# Designing a minibinder for a DUF771 domain-containing protein

The target is a DUF771 domain-containing protein, possibly just one domain of it.

Target sequence: MEITLTEQDLLSLAKQVAPLISPAKPDQDWAKLEDIRADLFAGKAKSWIRLYIFDRFPEVQIENGHQGAWVVGAHGQGSVTKIYLPYAREWMHERHNDIDWTAKMP

Starting binder: SKLSLKEIIEFGKKLLNRMAELERMLAEALKKEAEALKKAKKKKTKKTKKELKEAREIKDDILIEKFNNSNRYAPYMKVFYKFLKKKMKKNQ

The two are predicted to dock like this:
Amino acid sequence: MEITLTEQDLLSLAKQVAPLISPAKPDQDWAKLEDIRADLFAGKAKSWIRLYIFDRFPEVQIENGHQGAWVVGAHGQGSVTKIYLPYAREWMHERHNDIDWTAKMP
Amino acid sequence: SKLSLKEIIEFGKKLLNRMAELERMLAEALKKEAEALKKAKKKKTKKTKKELKEAREIKDDILIEKFNNSNRYAPYMKVFYKFLKKKMKKNQ
Repeated sequence: MEITLTEQDLLSLAKQVAPLISPAKPDQDWAKLEDIRADLFAGKAKSWIRLYIFDRFPEVQIENGHQGAWVVGAHGQGSVTKIYLPYAREWMHERHNDIDWTAKMP
Repeated sequence: SKLSLKEIIEFGKKLLNRMAELERMLAEALKKEAEALKKAKKKKTKKTKKELKEAREIKDDILIEKFNNSNRYAPYMKVFYKFLKKKMKKNQ
């Protein structure tokens, strides 16, 4: 099948695509949980964060397939927990009041 | 800088091919993680724990690359997919 593209089609595509292409960002969008727990999670221990945030709100775990998820390796068992910072910051801005910050480890 | 139509199409094809490859790699990584977990549960040694850690790291790296590609290039993929649907009635 032959596709015939006008100059107008090419210009339209280029105009739509150009503002959507961003420069490559370094891996600084991702952080290890240990490195950001003071900044993002009020310094709570990793086990606290896993129980009262990652387990309590399973939509944040990327493996669960929800849009806007931001945690990989949420339980750390054999792998390093990693946080996608832009989405984690957005989620915390919207949902920090839903977290029970006074909860104690069992 | 200017992008030719050929360059736009080739970039989109490479990205779609990479995403398909990542899906196949994830399926294999999940299988390997399950096998390593079964071994580590059966016999808790330094070797089986290391194998499980390595399998999980591979799986997590694949998830991260898929995630980064989806988020960074999602607007481009939306435009590119619409363009291809319009033009898929004919060969290139």

All structures and binding effects described here are inferred by computation, and none is measured.

## The target helix around Leu20 and Ile21

Binder Leu3, in the N-terminal loop, only grazes target Ile21. What does L3P do?

Prediction: The mutant is predicted to bind better and becomes the working design. Pro3 rests against target Ala18 and Ile21, although binder Lys87 loses its salt bridge to target Asp9. Proline probably stiffens the loop while offering a compact nonpolar surface to the target helix.

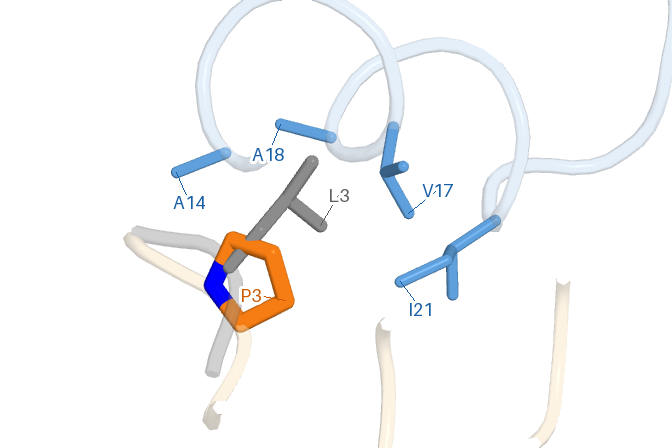
L3P near target Ala18 and Ile21, with the old side chain in gray, the new one in orange and target residues in blue. Here and below, any dashes link polar atoms that lie close in one sampled model; some don't hold up in repeat predictions, and the text doesn't count them.

Binder Arg72, in the second helix, lies against target Leu20. How does R72P fare?

Prediction: Predicted binding is reduced, so Arg72 stays. The binder shifts, and Pro72 only brushes target Ser22 and Pro23. Proline lacks both the reach of arginine and the backbone NH that a helix uses for hydrogen bonding, and either could matter.

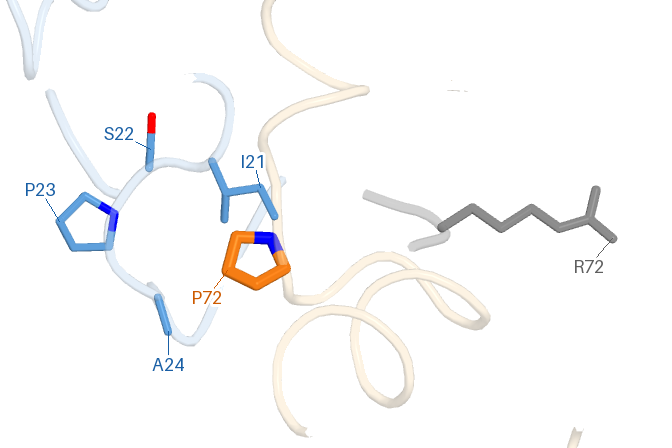
R72P near target Ser22 and Pro23, with the old binder overlaid on the new pose.

Binder Leu5, Arg72 and Val79 touch target Leu10, Leu20 and Leu13, respectively. What follows from L5A+R72E+V79F?

Prediction: This mutant scores far below the working design and is dropped. It cannot be placed reliably on the target, so its contacts are unknown. Lost nonpolar surface at binder position 5, reversed charge at 72 or crowding at 79 could each contribute.

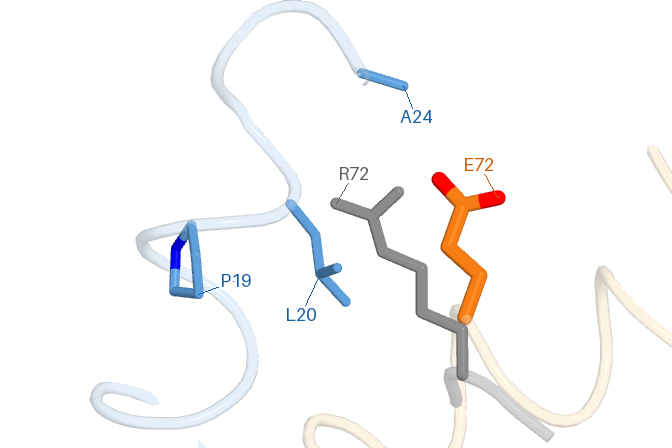
R72E near target Pro19, Leu20 and Ala24, with the mutant overlaid on the earlier pose.

## The target's Ser79 loop and aromatic patch

Binder Arg56 hydrogen-bonds to the backbone of target Gln77. Binder Asp60 touches target Val72 and hydrogen-bonds to target Ser79, while binder Asn91 has no steady partner. What is the effect of R56S+D60T+N91F?

Prediction: It comes out far behind in the prediction and is discarded. Ser56 bonds to target Gln77 and Ser79, Thr60 keeps only the contact with target Val72, and Phe91 hardly reaches target Ile3. Binder Lys59 also loses its salt bridge to target Glu63. The rearranged polar network may be responsible, but no mutation is isolated.

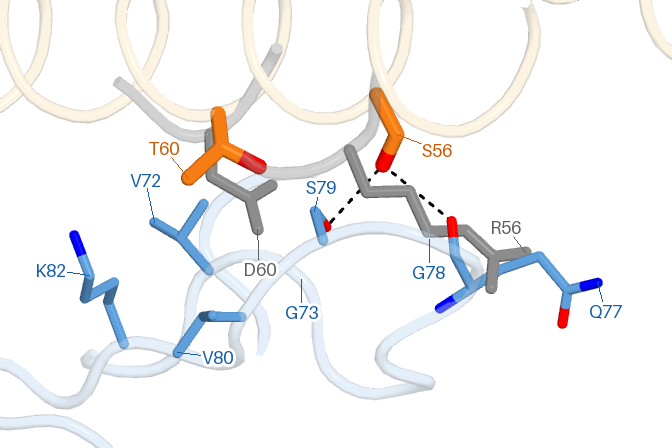
R56S+D60T near target Val72, Gln77, Gly78 and Ser79.

Binder Asn71 hydrogen-bonds to target Tyr87. What happens with N71V?

Prediction: Predicted binding is improved, and N71V joins the working design. Val71 packs against target Tyr87 in place of the hydrogen bond. A small nonpolar group probably suits the aromatic ring better than an amide, which must shed water to bind.

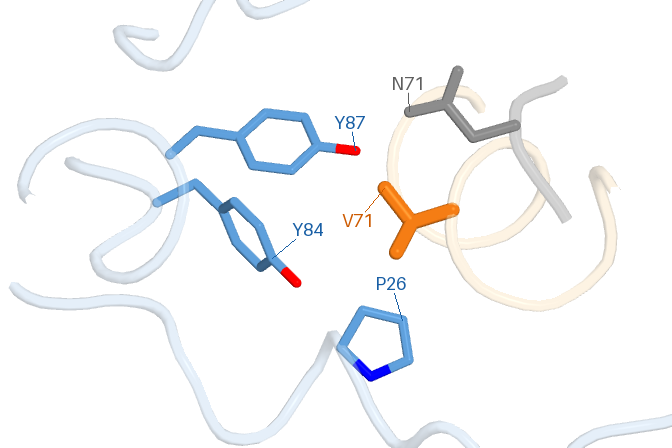
N71V beside target Pro26, Tyr84 and Tyr87.

Binder Asp60 touches target Val72, binder Ile64 meets target Trp30 and Val72, and binder Phe83 meets target Leu5. How does D60I+I64F+F83N compare?

Prediction: The mutant is predicted to bind far worse and is not kept. No dependable bound arrangement emerges, so contacts cannot explain the result. Removing the charge at binder position 60, enlarging 64 and making 83 polar are all possible causes.

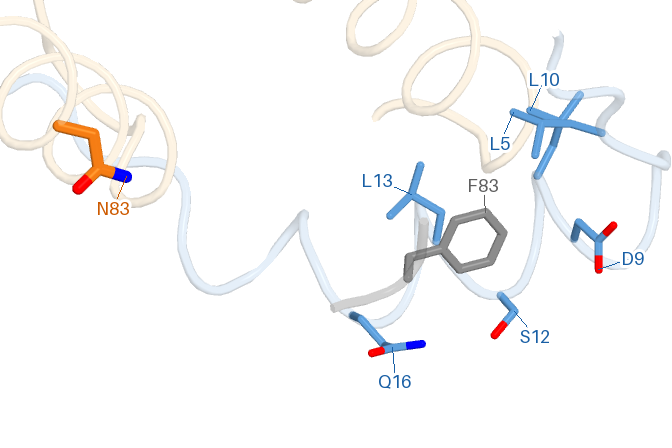
F83N near target Leu5, Asp9 and Leu13, with the mutant overlaid on the earlier pose.

Binder Leu63 lies against target Glu63, which happens to share its number. What does L63E do?

Prediction: The mutation is predicted to be strongly deleterious, and the leucine stays. The binder no longer has a well-defined position on the target. The likely reason is that a negative charge replaces a nonpolar contact right beside a negative target residue.

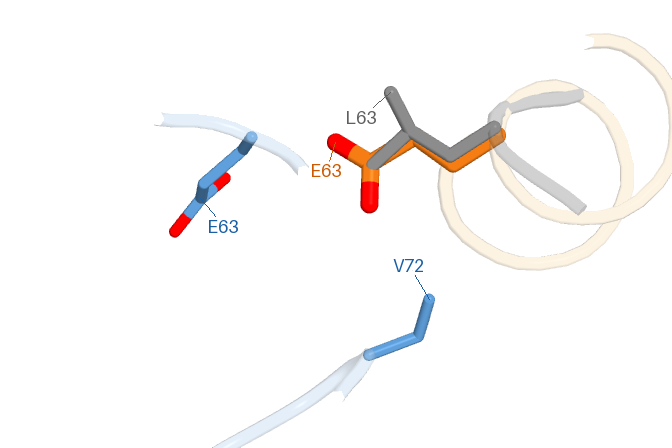
L63E near target Glu63 and Val72, with the mutant overlaid on the earlier pose.

Binder Phe67 nestles among target Trp30, Ile62, Tyr84 and Tyr87, while binder Asp60 and Phe83 touch target Val72 and Leu5, respectively. What comes of D60V+F67I+F83V?

Prediction: It scores below the working design and is set aside. Both valines keep the old partners, but Ile67 reaches neither target tyrosine, and binder Val71 parts from target Tyr87. This suggests that the patch favors a ring at binder position 67, though the other mutations may share the cost.

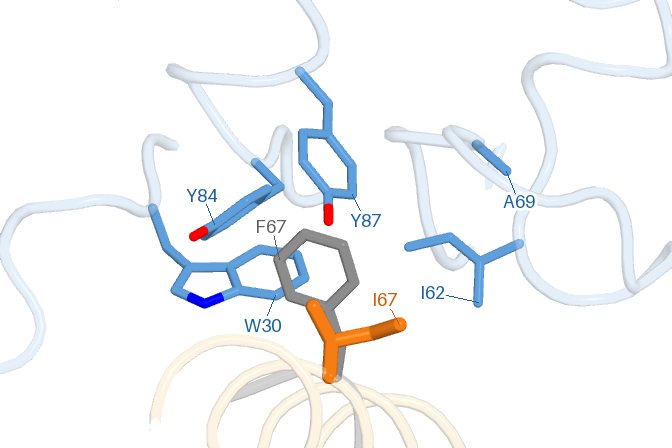
F67I among target Trp30, Ile62, Tyr84 and Tyr87.

Binder Phe67 occupies that same patch, binder Tyr76 touches target Val17, and binder Thr48 has no lasting target contact. How does T48N+F67H+Y76W fare?

Prediction: This mutant comes out ahead in the prediction, and all three mutations are carried forward. His67 keeps the partners of the phenylalanine, Trp76 still meets target Val17, and Asn48 stays off the interface. Elsewhere, binder Lys2 reaches target Leu11, and binder Lys53 hydrogen-bonds to the backbone of target Gly78. A more polar ring may suit the tyrosines, or tryptophan may cover the valine more fully, but the credit cannot be assigned.

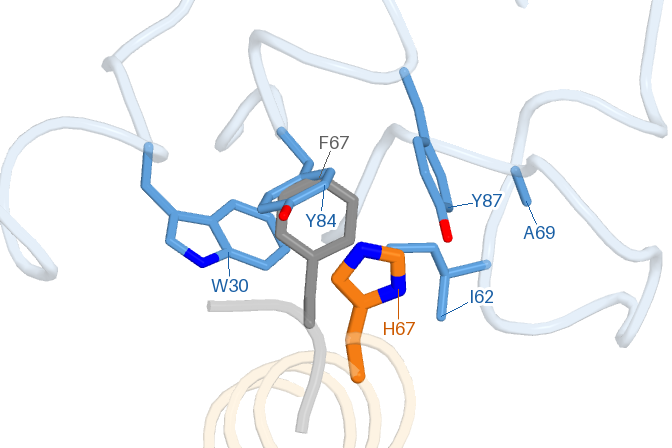
F67H among target Trp30, Ile62, Tyr84 and Tyr87.

## Target Leu20 and the binder's C-terminal end

Binder Arg72 now hydrogen-bonds to the backbone of target Leu20 and Ile21, and binder Asn91 to that of target Glu2. Binder Gln92 has no regular partner. What does R72W+N91I+Q92L do?

Prediction: Predicted binding is reduced, and the working design stands. The binder shifts, with Trp72 against target Val17 and Leu20, while Ile91 and Leu92 make no steady contact. Binder Lys2 and Pro3 lose contacts with the target helix. Arginine plausibly caps the carbonyls at the end of that helix, a role tryptophan fills poorly, though its mutation is not tested alone.

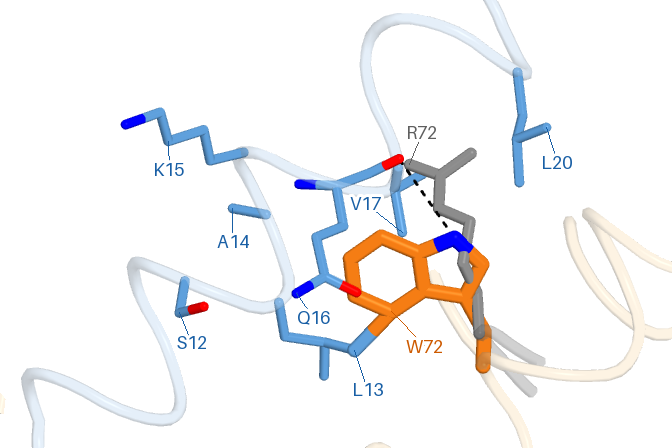
R72W near target Gln16, Val17 and Leu20, with the old binder overlaid on the new pose.

Binder Pro75 sits in the second helix against target Leu20. What is the effect of P75K?

Prediction: The mutation is predicted to be about neutral and is not adopted. Lys75 also touches target Leu20, probably using the nonpolar stem of its side chain.

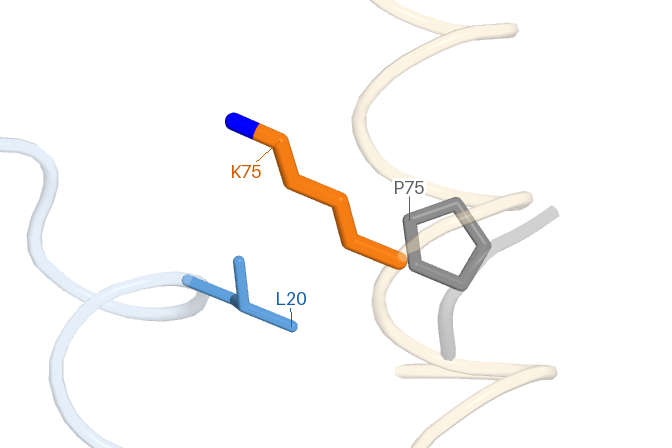
P75K beside target Leu20.

With binder Pro75 still against target Leu20, what about P75L?

Prediction: Predicted binding is essentially unchanged, so Pro75 remains. Leu75 keeps the contact, while others lapse, including the bond from binder Arg72 to target Leu20. Position 75 seems to need only some nonpolar surface, and removing this helical proline brings no evident gain.

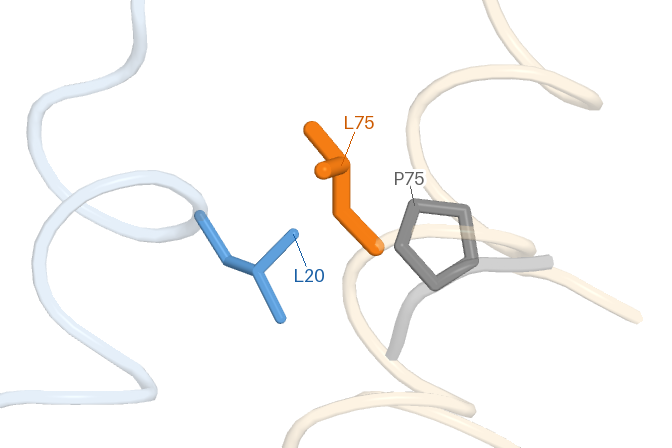
P75L beside target Leu20.

Binder Lys90, near the end of the second helix, has no steady target contact. How does K90Y compare?

Prediction: It scores about level with the working design and is not kept. Tyr90 finds no partner either, which probably explains the result. The bond from binder Asn91 to target Glu2 disappears, apparently at little cost.

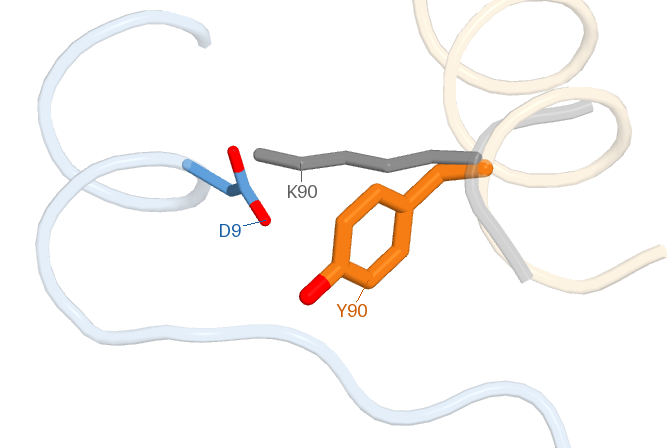
K90Y shown with target Asp9.

## The aromatic patch and its flanks

Binder His67 sits in the aromatic patch, binder Val71 touches target Tyr84 and Tyr87, and binder Arg72 bonds to the backbone of target Leu20 and Ile21. What follows from H67F+V71N+R72K?

Prediction: The mutant is predicted to bind much worse and is dropped. Phe67 keeps the same neighbors, but Asn71 only skims target Tyr87 and Lys72 has no stable contact. Undoing the favorable N71V probably contributes. Lysine may also be a poor substitute for arginine, whose broad guanidinium group can bridge neighboring carbonyls.

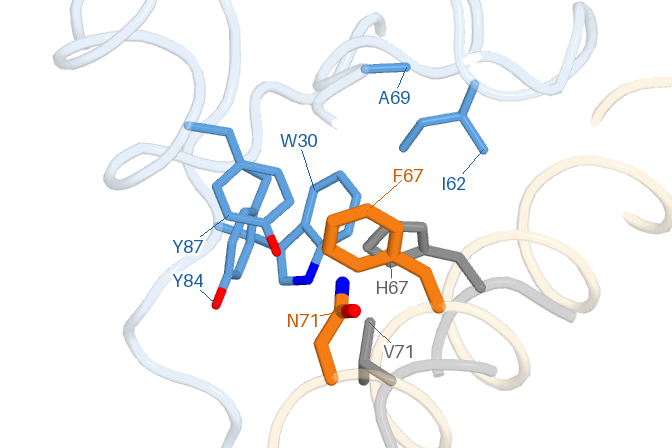
H67F+V71N near target Trp30, Ile62, Tyr84 and Tyr87.

Binder Glu57 touches target Gly78, binder Ile64 meets target Trp30, Val72 and Lys82, and binder Asn91 bonds to target Glu2. What does E57T+I64W+N91H do?

Prediction: It finishes roughly even in the prediction and is not carried forward. Thr57 still touches target Gly78, Trp64 keeps target Trp30 and Lys82 but loses Val72, and His91 has no steady partner. Binder position 64 appears to have room for a large ring, although opposing effects could cancel.

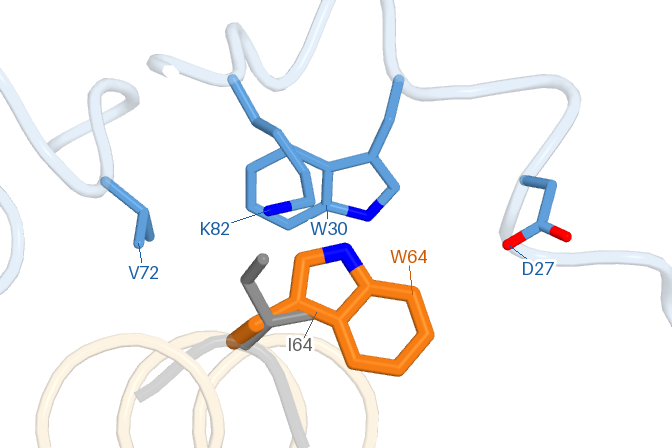
I64W near target Trp30, Val72 and Lys82.

Binder Lys2 touches target Leu11, binder Phe83 lies against target Leu5, Asp9 and Leu13, and binder Asn91 bonds to target Glu2. How does K2I+F83Y+N91S fare?

Prediction: Predicted binding stays about the same, and the working design is retained. Ile2 still meets target Leu11, while Ser91 loses the bond. Tyr83 keeps target Leu13 and hydrogen-bonds to target Ser12 and Gln16, which may offset the packing it gives up.

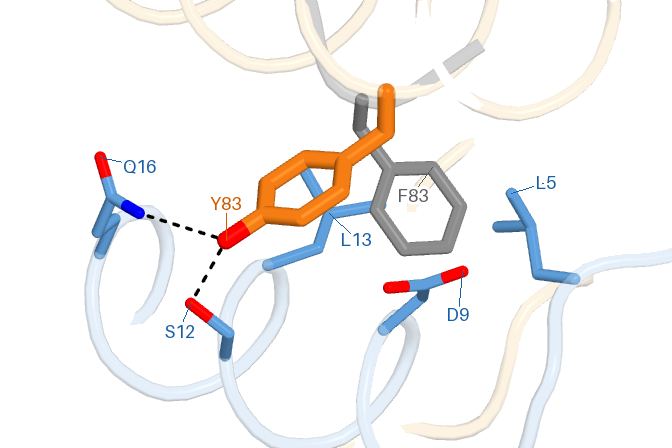
F83Y near target Ser12, Leu13 and Gln16.

Binder Asp60 touches target Val72 and Ser79 and hydrogen-bonds to the backbone of that serine. What happens with D60N?

Prediction: The mutation is predicted to be deleterious, so Asp60 stays. Asn60 still touches target Val72 and bonds to target Ser79, but the binder shifts. Binder Lys53 loses its bond to target Gly78, and binder Lys59 its salt bridge to target Glu63. Since the side chains are similar in size, the carboxylate is probably the better acceptor for the loop's backbone NH.

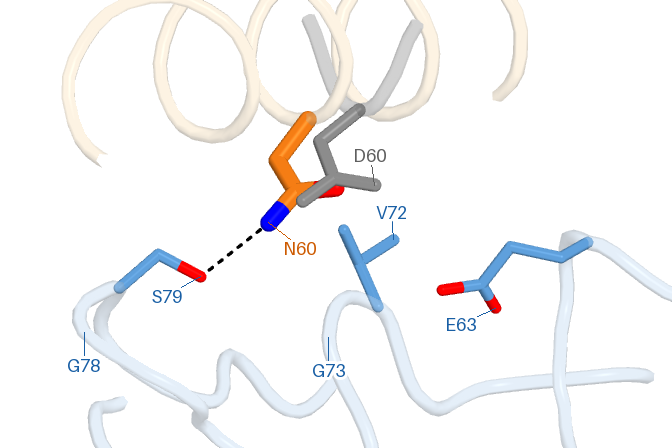
D60N near target Val72, Gly78 and Ser79, with the old binder overlaid on the new pose.

Binder Val71 rests against target Tyr84 and Tyr87. What does V71W do?

Prediction: It scores far below the working design, which keeps Val71. Trp71 holds on to target Tyr87 but loses Tyr84, and binder Pro3 and Phe11 part from target Ile21 and Leu20, respectively. The indole is probably too bulky for this site and disturbs the fit elsewhere.

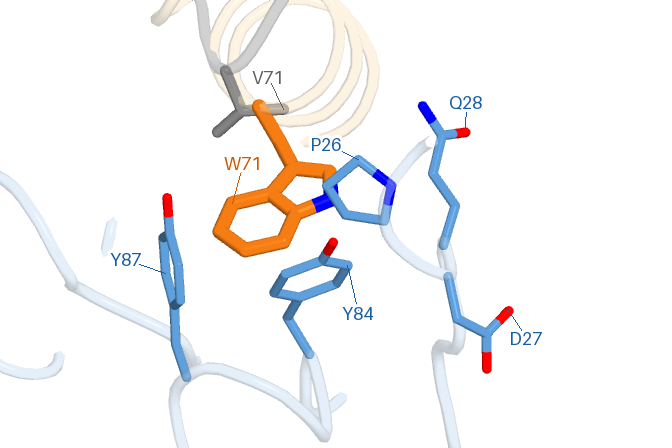
V71W near target Pro26, Tyr84 and Tyr87, with the old binder overlaid on the new pose.

## The whole interface

The best design carries L3P+T48N+F67H+N71V+Y76W. It is predicted to bind far better than the starting binder, with a confidently modelled interface.

Final sequence: SKPSLKEIIEFGKKLLNRMAELERMLAEALKKEAEALKKAKKKKTKKNKKELKEAREIKDDILIEKHNNSVRYAPWMKVFYKFLKKKMKKNQ

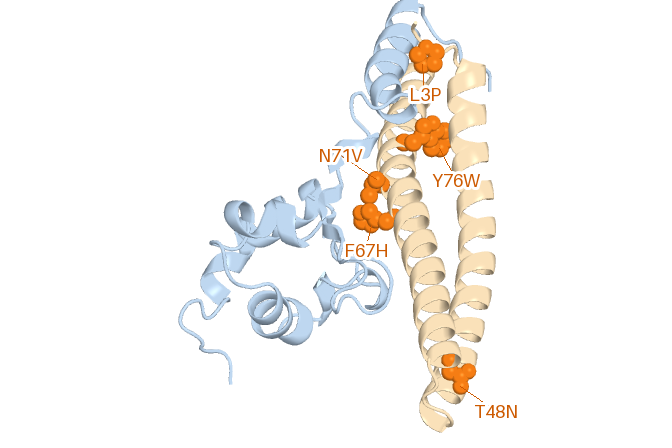
The final complex, with the target in pale blue, the binder in pale orange and side chains that differ from the start as orange spheres.

At the target's aromatic patch, the predictions favor a ring at binder position 67, histidine in the best design, and a small nonpolar residue such as valine at 71. Nearby, they favor leucine at 63 and appear to accept isoleucine or tryptophan at 64.

Along the target's N-terminal helix, they favor binder Pro3 for packing and Arg72 for backbone hydrogen bonds. Aromatic residues at binder positions 76 and 83 also fit, though that evidence comes only from combined mutations. At the target's Ser79 loop, they favor binder Asp60, since every mutant replacing it falls behind. Binder positions 75, 90 and 91 appear tolerant.

The changes to avoid, by these predictions, are a negative charge at binder position 63, a bulky ring at 71, loss of the carboxylate at 60, and replacement of Arg72, for which proline gives the direct evidence.